Side-chain swaps in a minibinder for a bacterial ChrR-like cupin domain-containing protein

Target sequence: MMDARSEFHPAELLARGLSDDPADWIATAREGVWLRPILFDTVSGGWVNITRIRCEGFISRHAHPCPVHAYVLAGEWRYAERDWIARAGDYLFEPAGDIHTLLGLPGGSDTLFNIAGALIELDEQGQTIGYADVFSRIEQAAAHFAAVGLGRDYVRKFIR

Starting binder: MSLRERAREIAEEFRDEFPDQKVFKKLMRAYKGSVKEYADESDLEWLRKFIKLVKHYAGLEADSGSEDAEVLLKIAEALERLLEENQ

This is the structural model for those sequences.
Amino acid sequence: MMDARSEFHPAELLARGLSDDPADWIATAREGVWLRPILFDTVSGGWVNITRIRCEGFISRHAHPCPVHAYVLAGEWRYAERDWIARAGDYLFEPAGDIHTLLGLPGGSDTLFNIAGALIELDEQGQTIGYADVFSRIEQAAAHFAAVGLGRDYVRKFIR
Amino acid sequence: MSLRERAREIAEEFRDEFPDQKVFKKLMRAYKGSVKEYADESDLEWLRKFIKLVKHYAGLEADSGSEDAEVLLKIAEALERLLEENQ
């Protein structure tokens, strides 16, 4: 089978299901929360990761200047600001401008998040404590892949 | 013998306890990677980070139902004792 794409087209990306290799999962500062990179889109400034939650209660609080799309792969979670629970099979569209407080539930969850741009990190009182963007996520991933013996350049697999 | 080499020895003492030798191999890959990545850090700072890596692997193995998680937790506990002895 021939690949008919021009040498100048970016490669497409296929991510196989959920990974059982710990090296694919980046530990976060929040114990029991991991990120698996899927795509770092350096043209748009967005990224895609799977967030794995295996703890209860407060995970993070973010302001979203850009939209977020979420698809729940397994389990469930909730936002403190909402009365619904996101469950496996659900799709969620989060409009630009939302502030969400992510809470882990018993049994955990795995969720694919497509994040269209930077996240403003907030503390529980709503004060800005930092931000994340596609480049800080790339650096986080590269450092992780180096530390687990895959090498920093492994992150290039996910960059478009 | 450096602290980093002592940590390697501890992990290797548990090699034959792993039901899946691929898990042990991945742990040793992470040992080598972390030594290189954190080469400019003190041995104690490296050891704290390596213990976190072992617990990270244990948590993900436990999540998949793997009995290898128990071996990884034993290694983490042994490394925590090493850390305490050298603080």
């Amino acid at each position: 089978m021939m690949d008919a794409r021009s040498e100048f087209h970016p490669a497409e990306l296929l991510a196989r299901g959920l990974s059982d290799d710990p090296a694919d999962w980046i530990a976060t500062a929040r114990e029991g929360v991991w990120l698996r990179p899927i795509l770092f889109d350096t043209v748009s400034g967005g990224w895609v990761n799977i967030t794995r939650i295996r703890c209860e209660g407060f995970i993070s609080r973010h302001a979203h200047p850009c939209p977020v799309h979420a698809y729940v792969l397994a389990g469930e979670w909730r936002y403190a600001e909402r009365d619904w629970i996101a469950r496996a099979g659900d799709y969620l569209f989060e409009p630009a401008g939302d502030i969400h407080t992510l809470l882990g539930l018993p049994g955990g969850s795995d969720t694919l998040f497509n994040i269209a741009g930077a996240l403003i990190e907030l503390d529980e009182q709503g004060q800005t404590i930092g931000y994340a963007d596609v480049f800080s996520r790339i650096e986080q991933a590269a450092a992780h892949f180096a530390a687990v013996g895959l090498g920093r350049d492994y992150v290039r697999k996910f960059i478009r | 013998m450096s602290l980093r080499e002592r940590a390697r020895e501890i992990a290797e003492e548990f090699r034959d306890e792993f039901p899946d030798q691929k898990v042990f191999k991945k742990l040793m890959r992470a040992y080598k990677g972390s030594v290189k990545e954190y080469a400019d850090e003190s041995d104690l700072e490296w050891l704290r980070k390596f213990i976190k890596l072992v617990k990270h692997y244990a948590g993900l193995e436990a999540d998949s139902g793997s009995e290898d998680a128990e071996v990884l937790l034993k290694i983490a506990e042994a490394l925590e004792r090493l850390l305490e002895e050298n603080q």

Every structure and every effect on binding described here was predicted by computer rather than measured.

1. In the Y57W and D63E mutant, the predicted bond with the target was weaker than in the starting design, the first running best. Both swaps lay in binder helix 3. Trp57 met the target's Pro22 and Val148, as tyrosine had. Asp63 had formed salt bridges with target Arg52 and Arg54, but the longer Glu63 kept only the latter, and binder Lys26 stopped resting against target Asp21. Either swap could have been responsible.

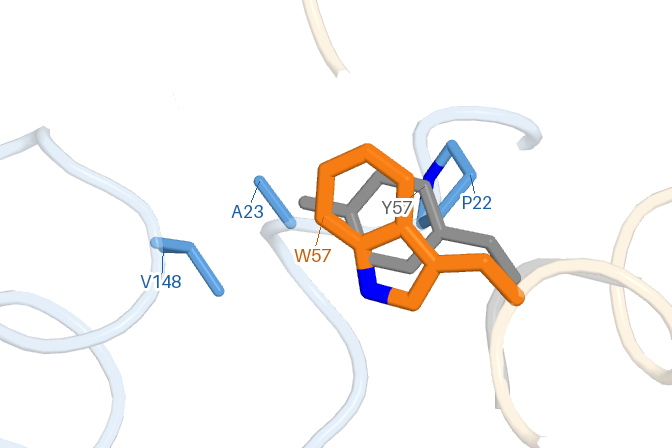
Y57W near target Pro22, Ala23 and Val148, with the old side chain gray, the new one orange and target residues blue. Dashes in these pictures mark polar contacts in a single prediction; the text goes by what most predictions agree on, which may be fewer bonds.

2. The K26R and Y38Q mutant, altered in helix 2, was predicted to engage the target less strongly than the running best did. Arg26 extended lysine's salt bridge with target Asp21 to Asp20, which binder Lys22 also reached. However, Gln38 only grazed target Ala147, where tyrosine had nestled, and binder Glu37 came away from target Ala146. The added charge pairs may not have repaid the lost nonpolar contact.

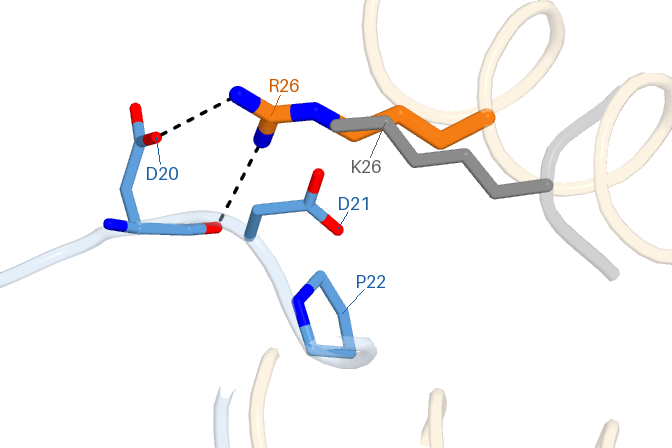
K26R beside target Asp20, Asp21 and Pro22.

3. Introducing D43E and Y57F in helix 3 gave a predicted improvement in binding. Position 43 had no lasting target contact before or after. Phe57 lay against target Pro22 and Val148 like tyrosine, and binder Leu53 gained contact with target Ala147. Shedding a hydroxyl plausibly suited this nonpolar patch, though neither swap was tested alone. Both were carried forward in the new running best.

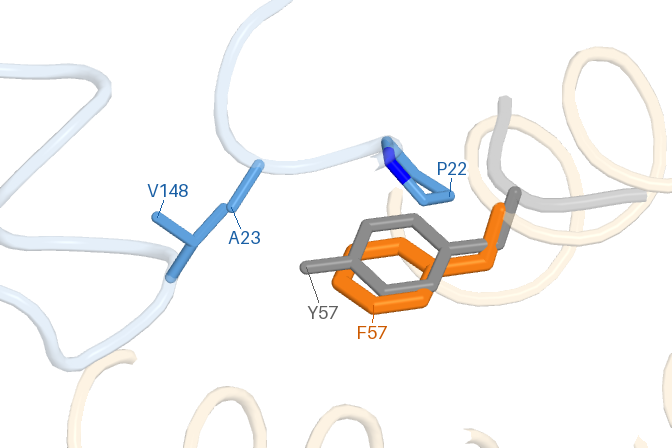
Y57F with target Pro22, Ala23 and Val148.

4. With E37D, predicted binding went down sharply. Glu37, in helix 2, had lain along target Ala146 and Ala147, whereas the mutant could not be placed reliably on the target. Aspartate keeps the charge but is one carbon shorter, so reach probably mattered, and perhaps also aspartate's poorer fit in helices.

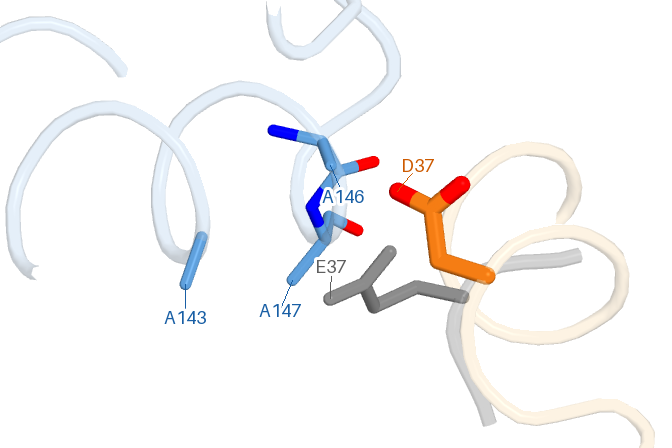
E37D overlaid on the earlier pose, near target Ala143, Ala146 and Ala147.

5. The swaps K26T and A30N, both in helix 2, left the binder's predicted hold much looser. Lys26 had paired with target Asp21, while Ala30 had sat against target Val148, backbone hydrogen-bonded to backbone. No trustworthy pose emerged. Threonine cannot make the salt bridge and asparagine may have crowded a close contact, but their effects could not be separated.

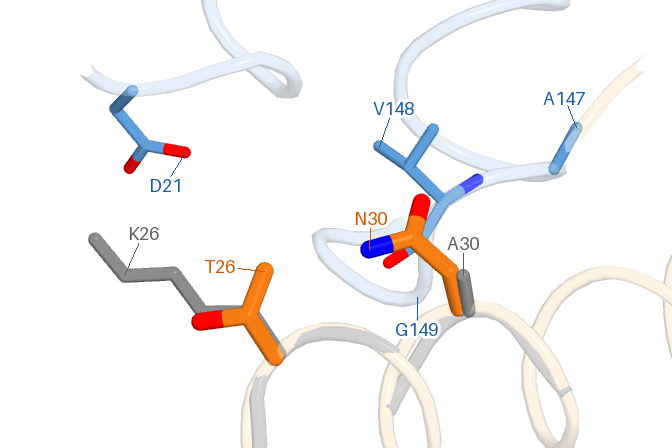
K26T and A30N overlaid on the earlier pose, with target Asp21, Ala147, Val148 and Gly149.

6. When it came to A30N with E37Q, predicted binding got far worse. The complex was too uncertain to show what became of Ala30's contact with target Val148, or Glu37's with Ala146 and Ala147. Sharing A30N with the previous mutant cast suspicion on that swap, but removing the charge at 37 could also have hurt.

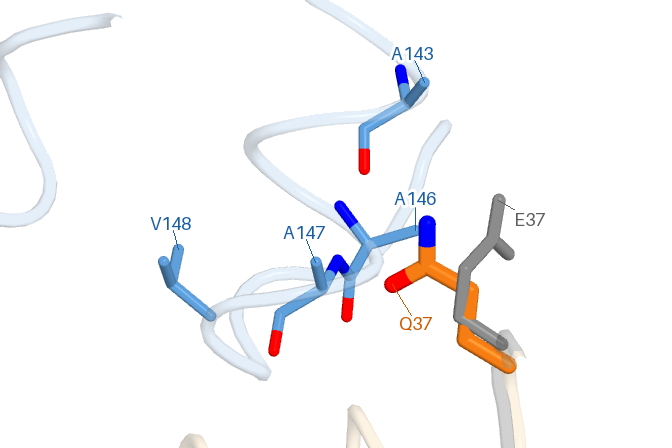
E37Q overlaid on the earlier pose, beside target Ala143, Ala146, Ala147 and Val148.

7. In the G33M mutant, the predicted bond was far weaker than in the running best. Gly33, in helix 2, had only brushed target Ala146, Ala147 and Gly149, and with methionine the binder found no dependable placement. Having no side chain probably let the helix approach closely, so light contact did not imply spare room.

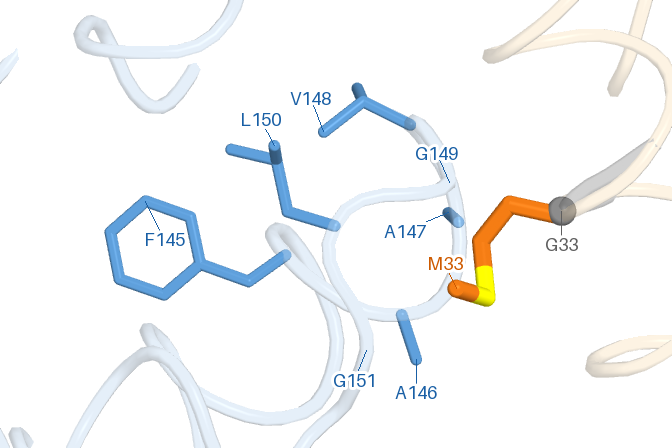
G33M overlaid on the earlier pose, along the target stretch from Phe145 to Gly151.

8. The F57S mutant was predicted to engage the target far less strongly than the running best did. Phenylalanine had spanned target Pro22 and Val148, but serine reached only Pro22. A salt bridge gained between binder Arg29 and target Asp21 did not compensate, suggesting that a large nonpolar group was needed to join the two target segments.

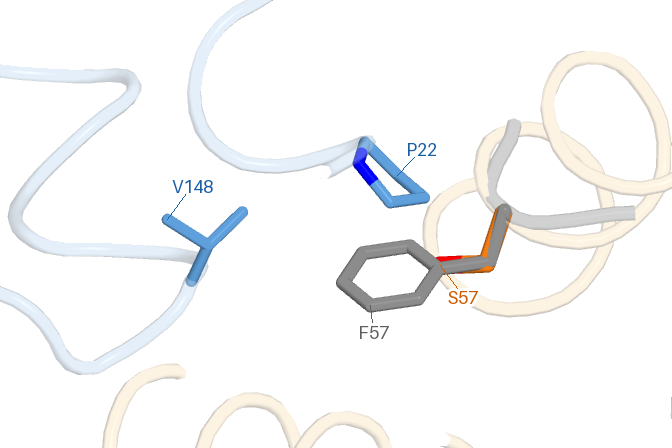
F57S with target Pro22 and Val148.

9. Introducing A30G brought a predicted decline in binding. Alanine's snug fit and backbone hydrogen bond with target Val148 gave way to glancing contact. Binder Leu53 also left target Ala147, although binder His56 gained contact with target His144. Alanine's methyl group likely both filled a small space and steadied helix 2.

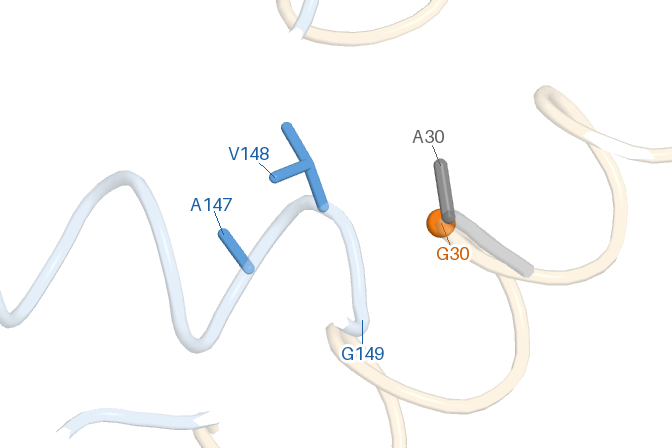
A30G near target Ala147, Val148 and Gly149.

10. With E37V and A78K, predicted binding went down steeply. The binder shifted on the target: Val37 kept none of glutamate's steady contact with target Ala146 and Ala147, and binder Leu53 lost Ala147 too. Position 78, in helix 4, had no stable target contact in either form. The short, branched valine was the likelier cause, though this was not isolated.

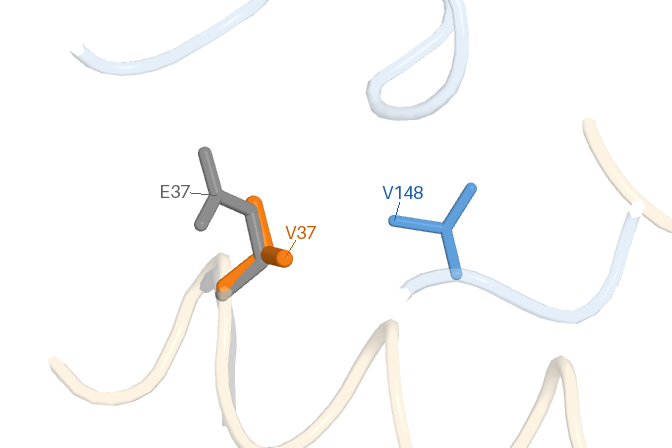
E37V near target Val148, with the old binder overlaid on the new pose.

11. The swap H56S made the binder's predicted hold tighter. His56, in helix 3, had hydrogen-bonded to target Trp34 and to the backbone of Pro22 and Trp25, while leaning on Trp25 and Ala27. Serine kept only the hydrogen bond to Trp34. The contacts alone did not explain the gain, though a smaller side chain may have eased crowding. This mutant became the running best.

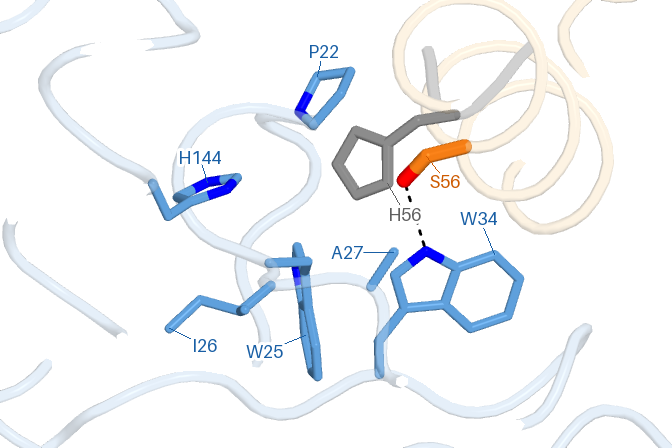
H56S among target Pro22, Trp25, Ala27 and Trp34.

12. When it came to F57L with E61D, both in helix 3, predicted binding got much worse. Leu57 retained target Pro22 but lost Val148, and Asp61 only skimmed Pro22, where glutamate had rested. Binder Arg29 moved its hydrogen bond from the backbone of target Val148 to Gly149 and left Leu150. Binder Lys26 lay less closely against target Asp21, and binder Glu37 neared the like-charged target Glu139. Losing Val148 echoed F57S, but either shortened side chain could have contributed.

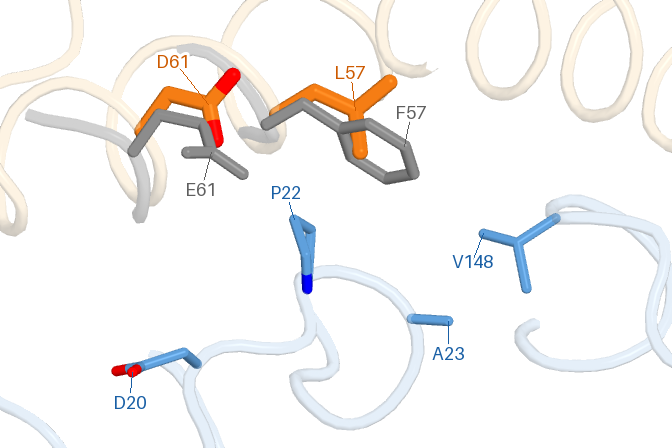
F57L and E61D near target Asp20, Pro22, Ala23 and Val148.

13. In the E37I mutant, the predicted bond was weaker than in the running best. By this stage, Glu37 formed a salt bridge with target Arg152 besides lying along Ala146 and Ala147. Isoleucine kept both alanines and added Ala143, but could not pair with arginine. The extra nonpolar contact apparently did not replace the charge.

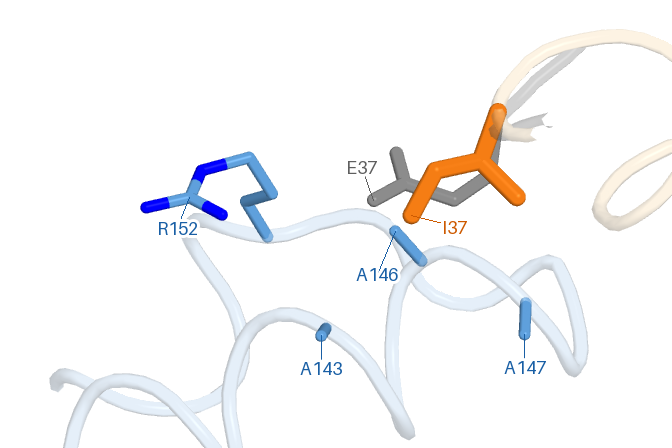
E37I with target Ala143, Ala146, Ala147 and Arg152.

14. The G33L and E37L mutant was predicted to engage the target far less strongly than the running best did. It yielded no credible arrangement of the complex. One leucine added bulk where glycine had skirted target Ala146, Ala147 and Gly149, and the other removed the charge that had paired with target Arg152. Either might have been damaging.

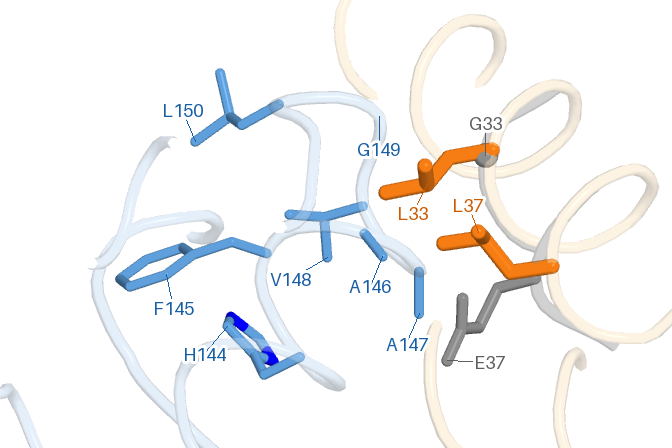
G33L and E37L overlaid on the earlier pose, along target His144 to Leu150.

15. Introducing G33L alone gave a large predicted decline in binding, again with no reliable pose. This swap was therefore sufficient for a loss like the previous mutant's. Together with G33M, it suggested that bulky side chains could not fit where helix 2 passed target Ala146, Ala147 and Gly149.

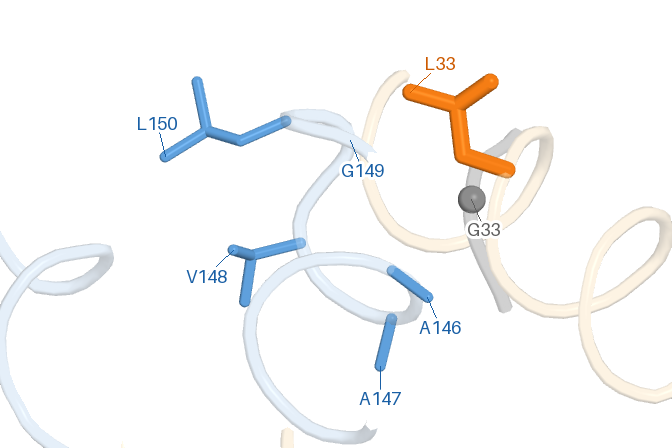
G33L beside target Ala146, Ala147, Val148 and Gly149.

16. With E37D and K52E, predicted binding went down sharply, and the binder's position became uncertain. Glu37 had contacted target Ala146, Ala147 and Arg152, whereas Lys52, in helix 3, had only brushed target Ala27, Thr28 and Ala29. E37D alone had caused a similar loss earlier, so little could be learned about reversing the charge at 52.

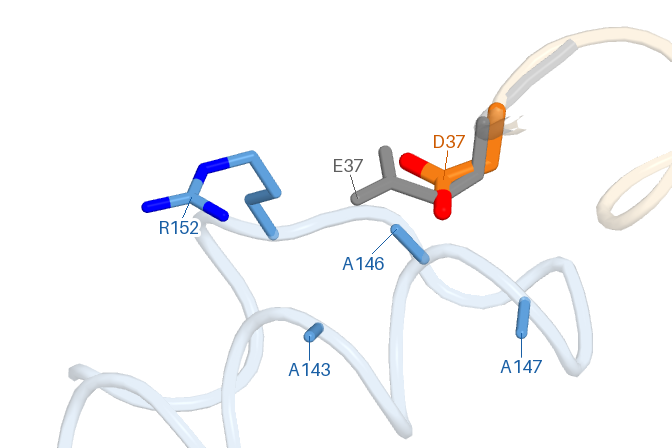
E37D near target Ala143, Ala146, Ala147 and Arg152.

17. The swaps G59F and L60F, in helix 3, made the predicted hold looser. Glycine had scarcely met target Trp34, while Phe59 pressed against it and Glu31. Phe60 kept leucine's contacts with target Pro22, Trp25 and Trp34 and added Asp20 and Asp21, and binder Arg29 gained a salt bridge with Asp21. These gains did not explain the decline, though placing nonpolar rings beside acidic residues may have been costly.

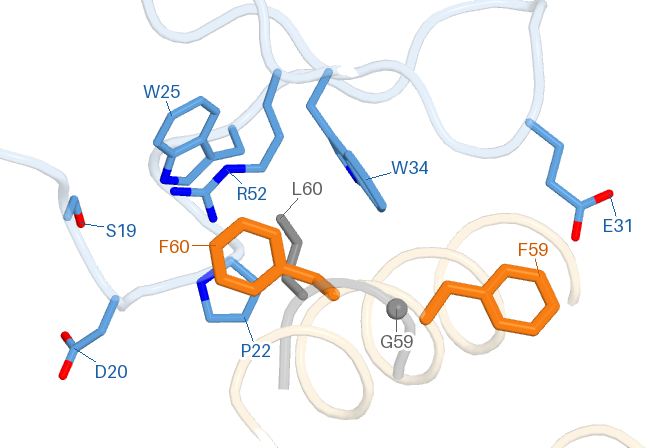
G59F and L60F among target Asp20, Pro22, Trp25, Glu31 and Trp34.

18. When it came to S2T with E37M, predicted binding got worse. Position 2, in a loop, stayed clear of steady target contact. Like isoleucine, Met37 covered target Ala143, Ala146 and Ala147 but gave up the Arg152 salt bridge. Binder Arg29 replaced Lys26 as the salt-bridge partner of target Asp21 and lost its hydrogen bond to target Val148. The parallel with E37I pointed to the missing charge, though S2T was not separately tested.

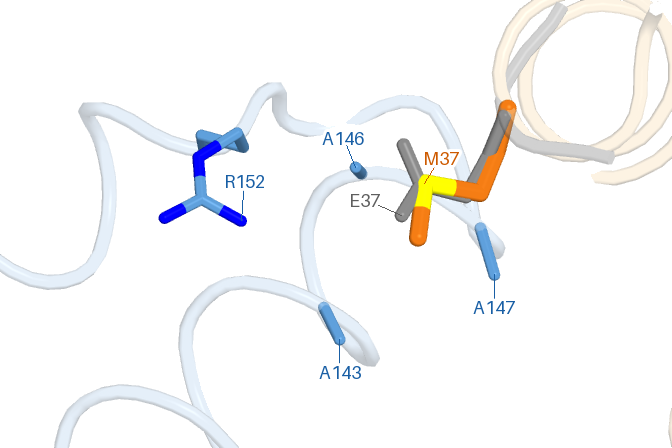
E37M with target Ala143, Ala146, Ala147 and Arg152.

The best design overall was mutant 11, carrying D43E, Y57F and H56S. Its interface was modelled with confidence, and it was predicted to bind far better than the starting design.

Final binder: MSLRERAREIAEEFRDEFPDQKVFKKLMRAYKGSVKEYADESELEWLRKFIKLVKSFAGLEADSGSEDAEVLLKIAEALERLLEENQ

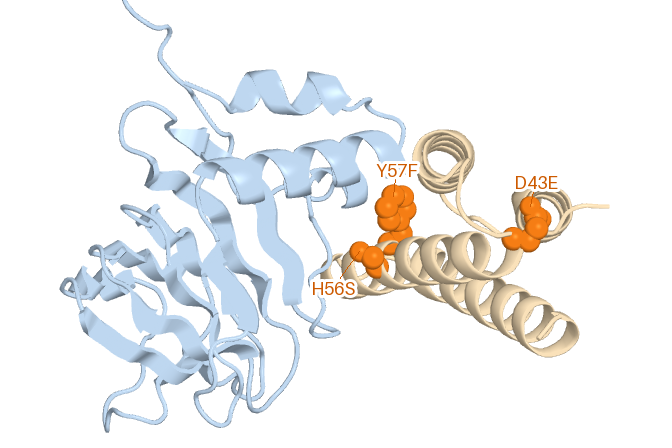
The whole final complex, with the target pale blue, the binder pale orange and side chains differing from the start as orange spheres.

On binder helix 2, the predictions favored a close fit against the target from Ala146 to Leu150. That meant glycine at 33 and alanine at 30, with Ser34 hydrogen-bonding backbone to backbone with target Ala147, Tyr38 resting on the same residue, and Arg29 bonding to the backbone of target Val148. Position 37 did best with glutamate, which offered both length to lie along the target's alanines and charge to meet its Arg152.

On helix 3, they favored phenylalanine at 57 spanning target Pro22 and Val148, and a small serine at 56 hydrogen-bonding to target Trp34. Binder Leu53 covered target Ala147, Leu60 covered Pro22, Trp25 and Trp34, and Glu61 rested on Pro22. Complementary charges completed the interface, with binder Lys26 facing target Asp21 and binder Asp63 facing target Arg52 and Arg54.

The predictions disfavored bulk at 33, glycine at 30, a shortened or uncharged side chain at 37, and loss of the ring at 57. Asparagine at 30 and added rings at 59 and 60 also looked unfavorable, though they were seen only in combined swaps. Extra contacts were no guarantee of stronger predicted binding to this target.